The starting design is a 68-residue helical minibinder that lays its second and third helices against the MD-2-related lipid-recognition domain-containing protein of Stomoxys calcitrans. Every structure and binding effect described here, however plausible, is only a computed prediction.

Target sequence: MQQLTIFKTLLIFLFVIQENSCRQLKMKQLECLTYDPEYAKFDLCELDTSLRNNPTLSIAIRLLTIPVTNINLRVEFGLLGSSPPIIVLNNSWDGCAFLKSRKSNKVFGRLYRYIAPYTNLNHSCPINHDVIIKNLTVAEGGSALAMLGGEFVAKVYAASDGKTRISIKVTSSY

Starting design: MSEEERRRFFKRQVVRVYRTLMERARGNPEFRKILRRIARRVRERNLSGGELERVLRALLAMGEIILN

The predicted pose of the binder on its target:
């Protein structure tokens, strides 16, 4: 009984992987918003699509109120094409605690691996410098991300001192 | 396949994958919380077969990313 269920699950997994093995993840739209310009501004919010098969994302956040000693991050991940969108992730966590020990959150730790090579945010709070993401790409994501199919949106809200300061939204598709 | 047959098929697969992921996530309370929220949304919305397929794909992707 359990072997048959595992086998059926594996068949679905293999079918999904095979169907999407030739597709490339495309970041299509990038939106950076500040809710408090006296706290933070975006010096750069660029999605470079000049290479059709390898779009890159670059973000520069100028911090005007330093040091930053507390961060709440809320991540939403939604499947588009439905009304309303199907939200499959909506989680908040302590950004400073995560930066101090990346293993403290087994979900965000795995998601952060996609960003970590491209950012200077690689140390614990306090943050006394601009936050940079440079030329982030998920090319060669013929892995788990390829399974998603269709359009989806990821949105991150960063709050400090109990106020949402910025958000970053990326719309992608296959 | 009819829309009703498609809906039943993908809902069955979503339930199977959900159960498998919940078992594999015994040491990951954060992921179990995410999975329970997804399951609640599936129960509360009358999703089409296509929407259930999208949820299934999302569960498979999250399982691969978070548990591997």
């Amino acid at each position: 009984m359990q072997q048959l269920t595992i086998f059926k699950t594996l068949l679905i997994f293999l079918f999904v992987i095979q169907e999407n093995s030739c597709r490339q993840l495309k970041m299509k739209q990038l939106e950076c918003l500040t809710y408090d310009p006296e706290y933070a501004k975006f010096d750069l919010c660029e999605l470079d699509t000049s290479l059709r098969n390898n779009p890159t994302l670059s973000i520069a956040i100028r911090l005007l109120t330093i040091p930053v000693t507390n961060i709440n991050l809320r991540v939403e991940f939604g499947l588009l094409g439905s009304s309303p969108p199907i939200i499959v992730l909506n989680n908040s966590w302590d950004g400073c605690a995560f930066l101090k020990s990346r293993k403290s959150n087994k979900v965000f730790g795995r998601l952060y691996r996609y960003i970590a090579p491209y950012t200077n945010l690689n140390h614990s709070c306090p943050i006394n410098h601009d936050v940079i993401i440079k030329n982030l790409t998920v090319a060669e994501g013929g892995s788990a991300l390829a399974m998603l199919g269709g359009e989806f949106v990821a949105k991150v809200y960063a709050a400090s001192d109990g106020k949402t300061r910025i958000s970053i939204k990326v719309t992608s598709s296959y | 396949m009819s829309e009703e047959e498609r809906r039943r098929f993908f809902k069955r697969q979503v339930v199977r994958v959900y159960r498998t992921l919940m078992e594999r996530a015994r040491g990951n309370p954060e992921f179990r919380k995410i999975l329970r929220r997804i399951a609640r949304r599936v129960r509360e919305r009358n999703l089409s077969g296509g929407e259930l397929e999208r949820v299934l794909r999302a569960l498979l992707a999250m399982g691969e990313i978070i548990l591997n």

The binder's second helix runs along the target strand from Ile86 to Asn91, with Ile34 and Ile38 supplying nonpolar contact and Arg37 and Arg41 hydrogen bonding to the target backbone. The third helix covers the target's Leu79, Met147 and Leu148, and the binder's C-terminus reaches the target's Arg110.

The first design, with R37Y, L47F and M62L, is predicted to be a stronger hit than the start. Tyr37 trades a hydrogen bond to the backbone of the target's Asn90 for packing on Ile87 and Val88. In the binder's loop, Phe47 rests on the target's Ile86, which leucine only grazed, while Leu62 has no lasting contact. Added nonpolar burial may explain the gain, though no single change can be credited. This design becomes the parent sequence.

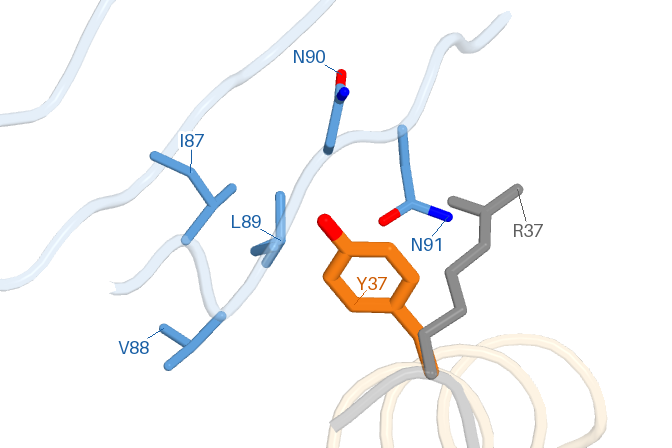
R37Y beside target residues Ile87 to Asn91, with the old side chain gray, the new one orange and the target blue. Only one of the repeated predictions is pictured each time, with dashes for its possible hydrogen bonds; some don't hold up in repeat predictions, and the text doesn't count them.

The E30F, F31I, R45F variant binds far worse in the model. Phe30 spreads onto the target's Asn91, Trp93 and Phe108, and Ile31 retains Val107, but Phe45 loses arginine's hold on Pro84. The binder's Gly27 and Asn28 also release the target's Lys106. The new aromatic contacts apparently cannot repay these losses.

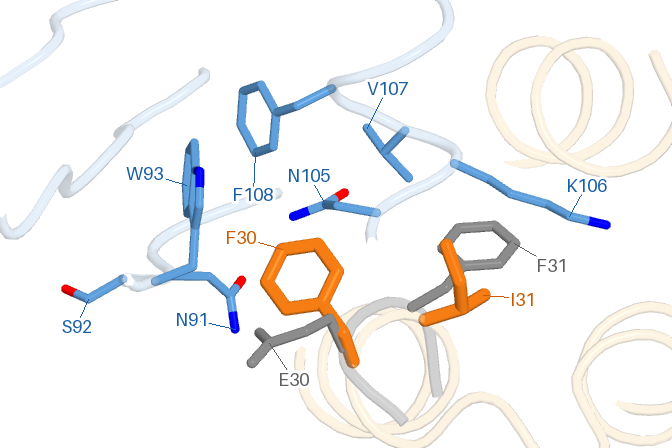
E30F and F31I near the target's Asn91, Trp93, Val107 and Phe108.

With Y37E, F47L and R57K, predicted binding is greatly diminished. Glu37 and Leu47 largely give up the aromatic packing on the target's Ile86 to Val88. Lys57 still touches the target's Met147, but lacks arginine's hydrogen bond to that backbone and its salt bridge with Glu19. Both helices lose contact, so the cost may be shared.

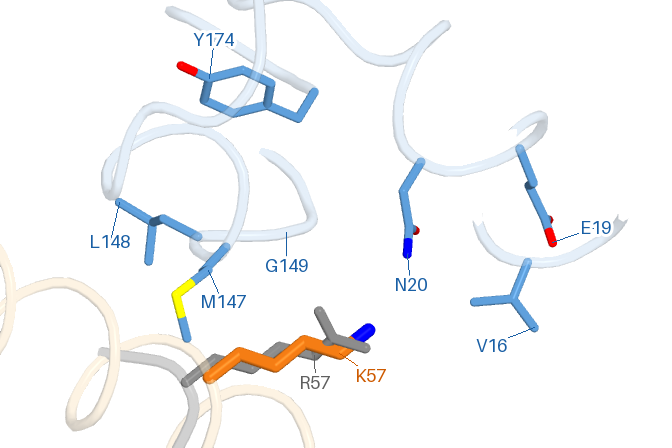
R57K with the target's Glu19, Met147 and Leu148.

Put simply, E30K, R41Q and E64Q are expected to make the binder stick much less tightly. Lys30 reverses a charge and only brushes the target's Asn105 and Val107, where glutamate packed. Gln41 here misses the backbone of the target's Ile87, while Gln64 keeps Ala144 and Met147. This design alone cannot show which change matters.

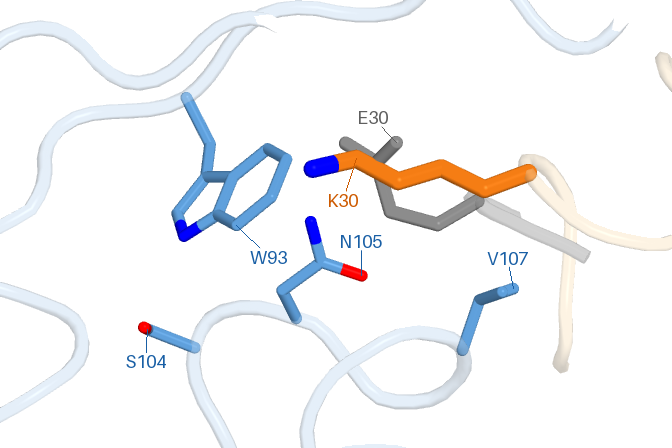
E30K near the target's Trp93, Ser104, Asn105 and Val107.

Against the target, the I34L variant is predicted to perform far worse than the parent sequence, and it yields no reliable pose. Ile34 sits in the second helix against the target's Leu89, Asn91 and Val107. Leucine is just as nonpolar but branches one carbon farther out, which suggests that this site selects for shape.

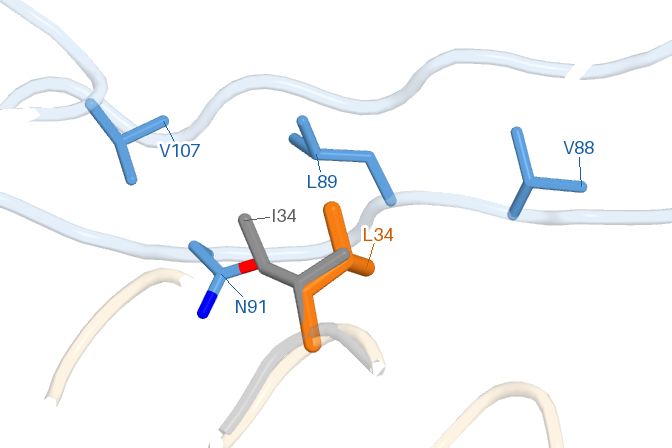
I34L laid onto the earlier pose, with the target's Val88, Leu89, Asn91 and Val107.

The binder with R54I is a far weaker computed hit and cannot be placed with confidence. From the third helix, Arg54 packs on the target's Leu79 and hydrogen bonds to the backbone of Leu80, Gly149 and Glu151. Isoleucine has neither the reach nor the donors, so the loss of this polar anchor is the likely cause.

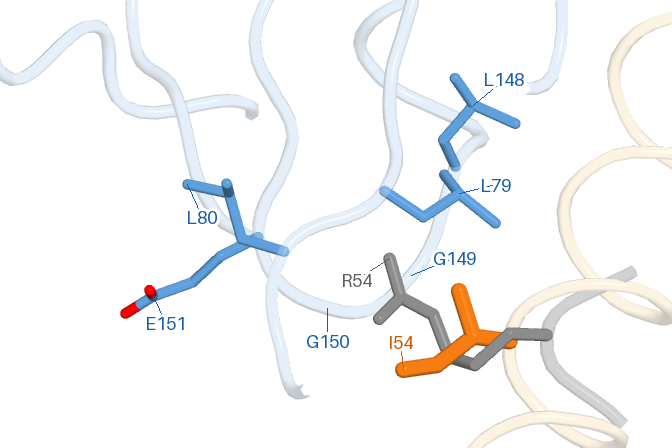
R54I with the target's Leu79, Leu80 and Leu148 to Glu151.

The R45I, R57Y, A61W variant is predicted to bind worse. Trp61 extends beyond alanine's contacts to the target's Phe77, Ala144 and Leu145, but the binder's Glu64 and Ile65 come off Ala144. Ile45 leaves the target's Pro84, and Tyr57 exchanges Glu19, Met147 and Leu148 for Val16. The large indole may gain surface at its neighbors' expense.

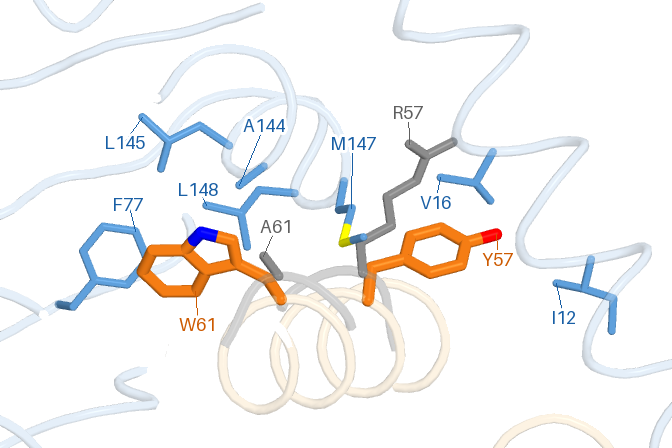
A61W and R57Y near the target's Val16, Phe77, Ala144 and Met147.

With E30Q, E53Y and A61F, modelled binding is sharply diminished, and no dependable pose emerges. In the parent sequence, Glu30 lies on the target's Asn105 and Val107, Ala61 lies on Met147 and Leu148, and Glu53 has no persistent partner. Lost charge or crowding by Phe61 could contribute, but there are no new contacts to judge by.

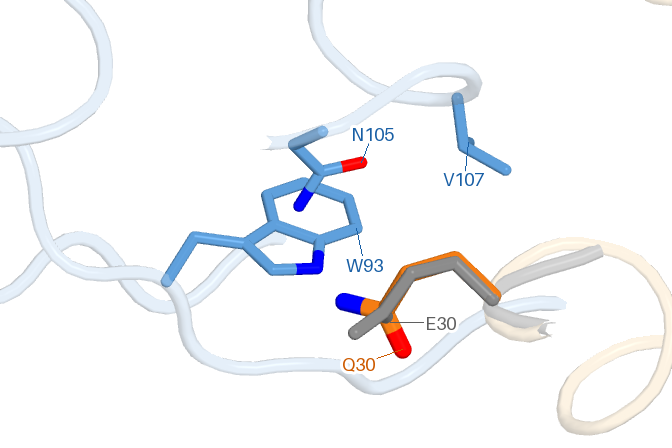
E30Q laid onto the earlier pose, with the target's Trp93, Asn105 and Val107.

K33L, R54N and R57G together are expected to make the binder stick far less tightly, again with an uncertain pose. The binder's Lys33 only skims the target's Asn91, but both arginines hydrogen bond to the target backbone. Asparagine is probably too short to replace Arg54, and glycine removes a side chain while tending to destabilize a helix.

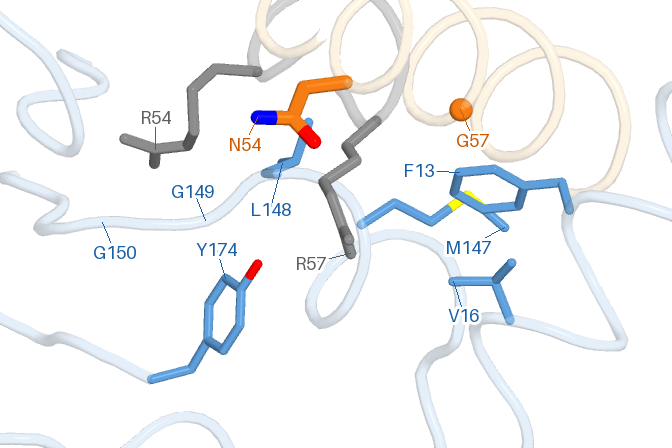
R54N and R57G near the target's Val16 and Met147 to Gly150.

The R41Q variant performs better than the parent sequence in the prediction, and replaces it. Gln41 keeps arginine's hydrogen bond to the backbone of the target's Ile87, so a neutral amide appears sufficient. The binder's Arg45 and Ile66 gain hydrogen bonds involving the target's Pro85 and Arg110, although Phe31 and Tyr37 shed some packing. The earlier loss with R41Q therefore probably involved its companions, E30K or E64Q.

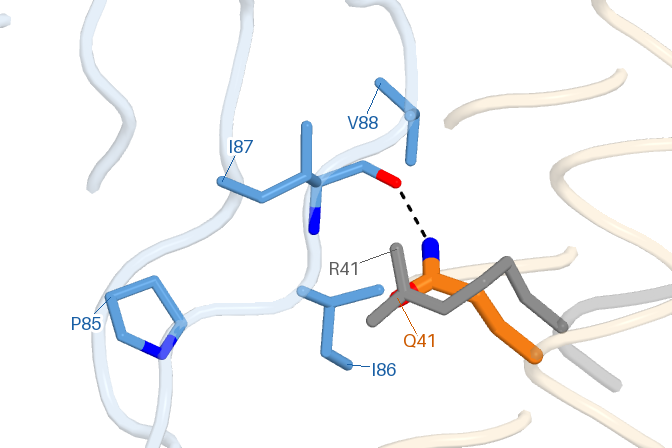
R41Q beside target residues Pro85 to Val88.

The binder with R54V, A61W and E64L is predicted to be a much weaker hit. Val54 packs on the target's Leu79 and Ile86 but forfeits arginine's backbone hydrogen bonds. Trp61 again reaches the target's Phe77 and Leu145, while Leu64 keeps Met147 and loses Ala144. Extra nonpolar contact seems a poor substitute for the polar anchor.

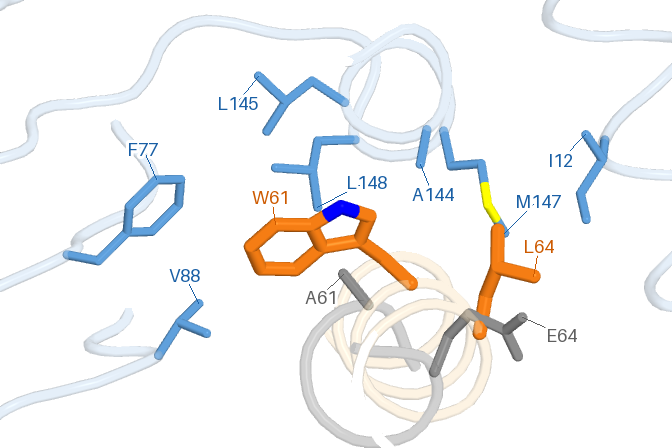
A61W and E64L near the target's Phe77, Ala144, Leu145 and Met147.

The R54K, R57I, N68E variant binds far worse by computation. Lys54 preserves the charge but merely packs on the target's Leu148. Ile57 stays on Met147 and Leu148 without a hydrogen bond, and Glu68 retains the main-chain bond to the target's Arg110. Position 54 seems to need the spread of donors in a guanidinium group, although the other changes may add to the loss.

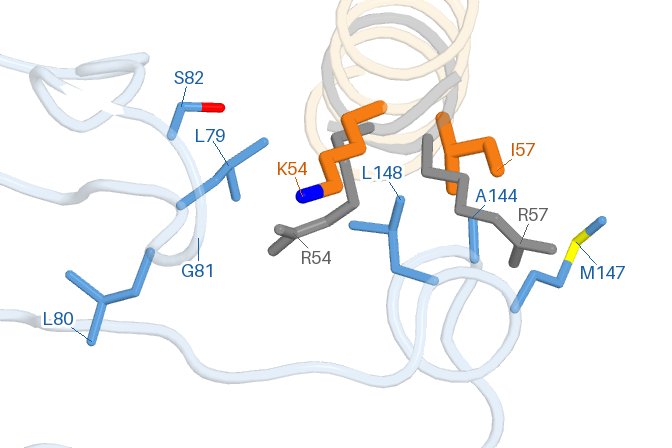
R54K and R57I near the target's Leu79, Leu80, Met147 and Leu148.

With N28W, R57Y and A61V, predicted binding is about preserved. Trp28 extends from the target's Lys106 to Val107 and Arg110, and Val61 adds Ala144, Leu145 and Met147. Tyr57 packs on the target's Met147 without arginine's hydrogen bond, and the binder's Ile34 loses Val107. Gains and losses may cancel, so Arg57 appears replaceable in this setting. The parent sequence is retained.

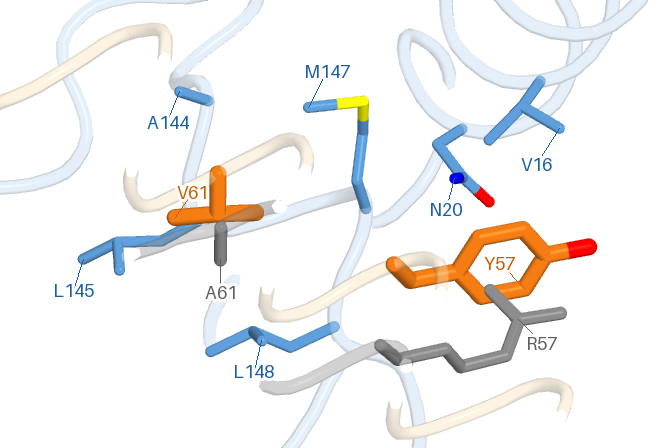
A61V and R57Y near the target's Ala144, Leu145, Met147 and Leu148.

Put simply, I38R, R45G and E64T leave the binder sticking much less tightly in the model, with no trustworthy pose. The original residues meet the target at Val88, at Pro84 and Pro85, and at Ala144 and Met147, respectively. Placing a charge against valine, removing a loop's hydrogen bond donor and putting threonine in a helix could each be costly.

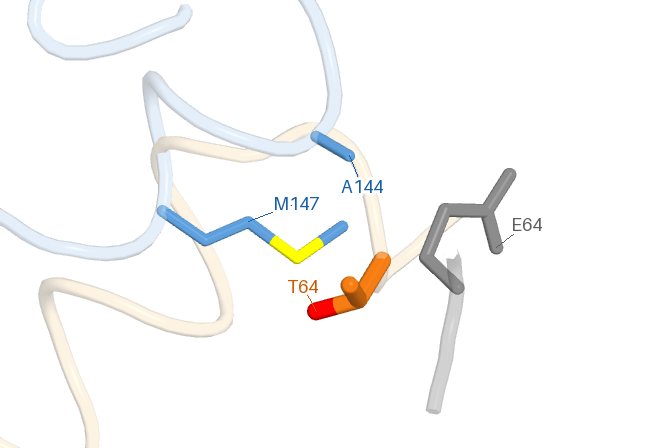
E64T laid onto the earlier pose, with the target's Ala144 and Met147.

Against the target, the E30A, Y37M, A58Q variant is expected to perform far worse than the parent sequence. Ala30 cannot make glutamate's hydrogen bond to the target's Trp93, and Met37 only grazes Ile87, where tyrosine packed. Gln58 improves on alanine's faint contact, packing on the target's Leu79 and Leu148 and bonding to the Leu80 backbone, but the binder's Glu51 loses Ser82 and Ile86. The new contacts apparently fail to compensate.

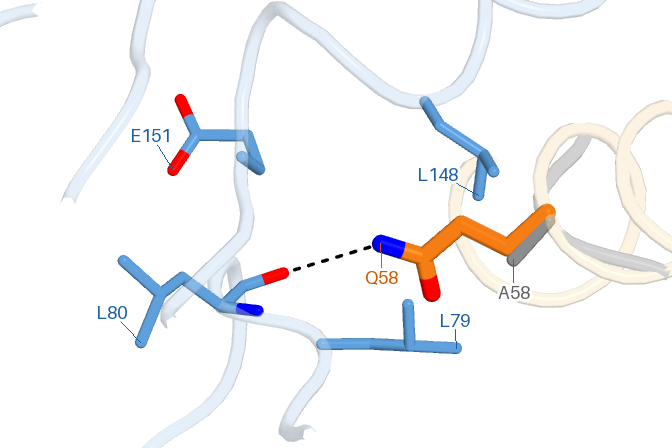
A58Q, with the old binder laid onto the new pose, near the target's Leu79, Leu80, Leu148 and Glu151.

The binder with R16A, Y37R and L56Y is a stronger predicted hit and becomes the parent sequence. The restored Arg37 trades tyrosine's packing on the target's Ile87 for hydrogen bonds to Asn91 and the Asn90 backbone. The binder's Gln41 and Leu62 now pack on the target's Ile87 and Val88. Positions 16 and 56 make no regular target contact before or after, so Arg37 is the most visible explanation, though indirect effects remain possible.

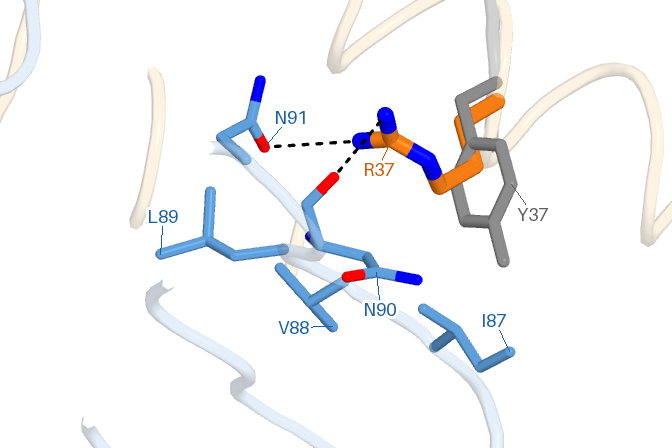
Y37R beside target residues Ile87 to Asn91.

The R37W variant is predicted to bind worse. Trp37 packs on the target's Ile87 and Val88 but abandons Asn90 and Asn91, and the binder's Gln41 and Leu62 lose their new packing. This single change suggests that hydrogen bonding serves the position better than aromatic bulk. It also hints that the first design's gain owed more to L47F or M62L than to R37Y.

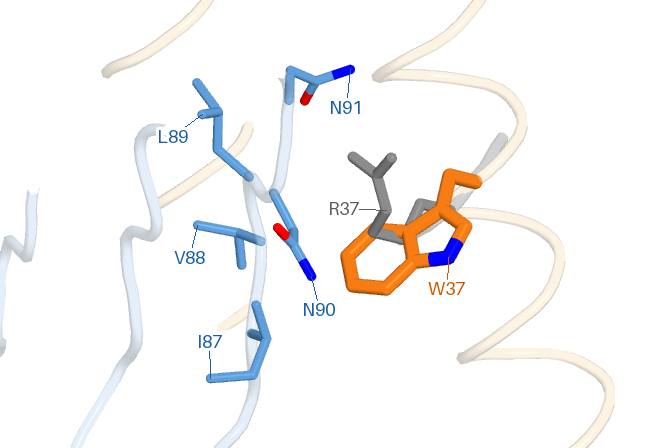
R37W beside target residues Ile87 to Asn91.

The best design overall carries R16A, R41Q, L47F, L56Y and M62L, with arginine back at position 37. It is predicted to bind far better than the start, with a confidently modelled interface.

Final design: MSEEERRRFFKRQVVAVYRTLMERARGNPEFRKILRRIARQVRERNFSGGELERVYRALLALGEIILN

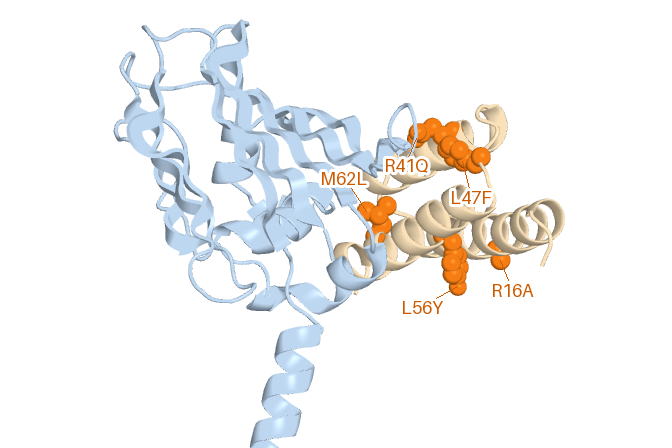
The whole final complex, with the target pale blue, the binder pale orange and the side chains that differ from the start as orange spheres.

The predictions favor a binder that combines closely fitted nonpolar side chains with hydrogen bonds to this target's exposed backbone. Single changes give the firmest guidance: Ile34 against the target's Leu89 and Val107, Arg54 reaching the backbone of Leu80, Gly149 and Glu151, Arg37 at Asn90 and Asn91, and Gln41 at Ile87. Less directly, they favor nonpolar binder residues at 38, 47 and 62 over the target's Ile86 and Val88, Arg45 at Pro84 and Pro85, and a small residue at 61 against Leu148. The binder's Glu30 and Glu64 are worth retaining, although neither is changed alone.

The predictions disfavor leucine at binder position 34, tryptophan at 37, and every replacement tried at 54, even lysine. Large aromatics at 61 appear only in weaker designs, always alongside other changes. Extra packing should generally not be bought by giving up the hydrogen bonds that hold the binder to the target's backbone.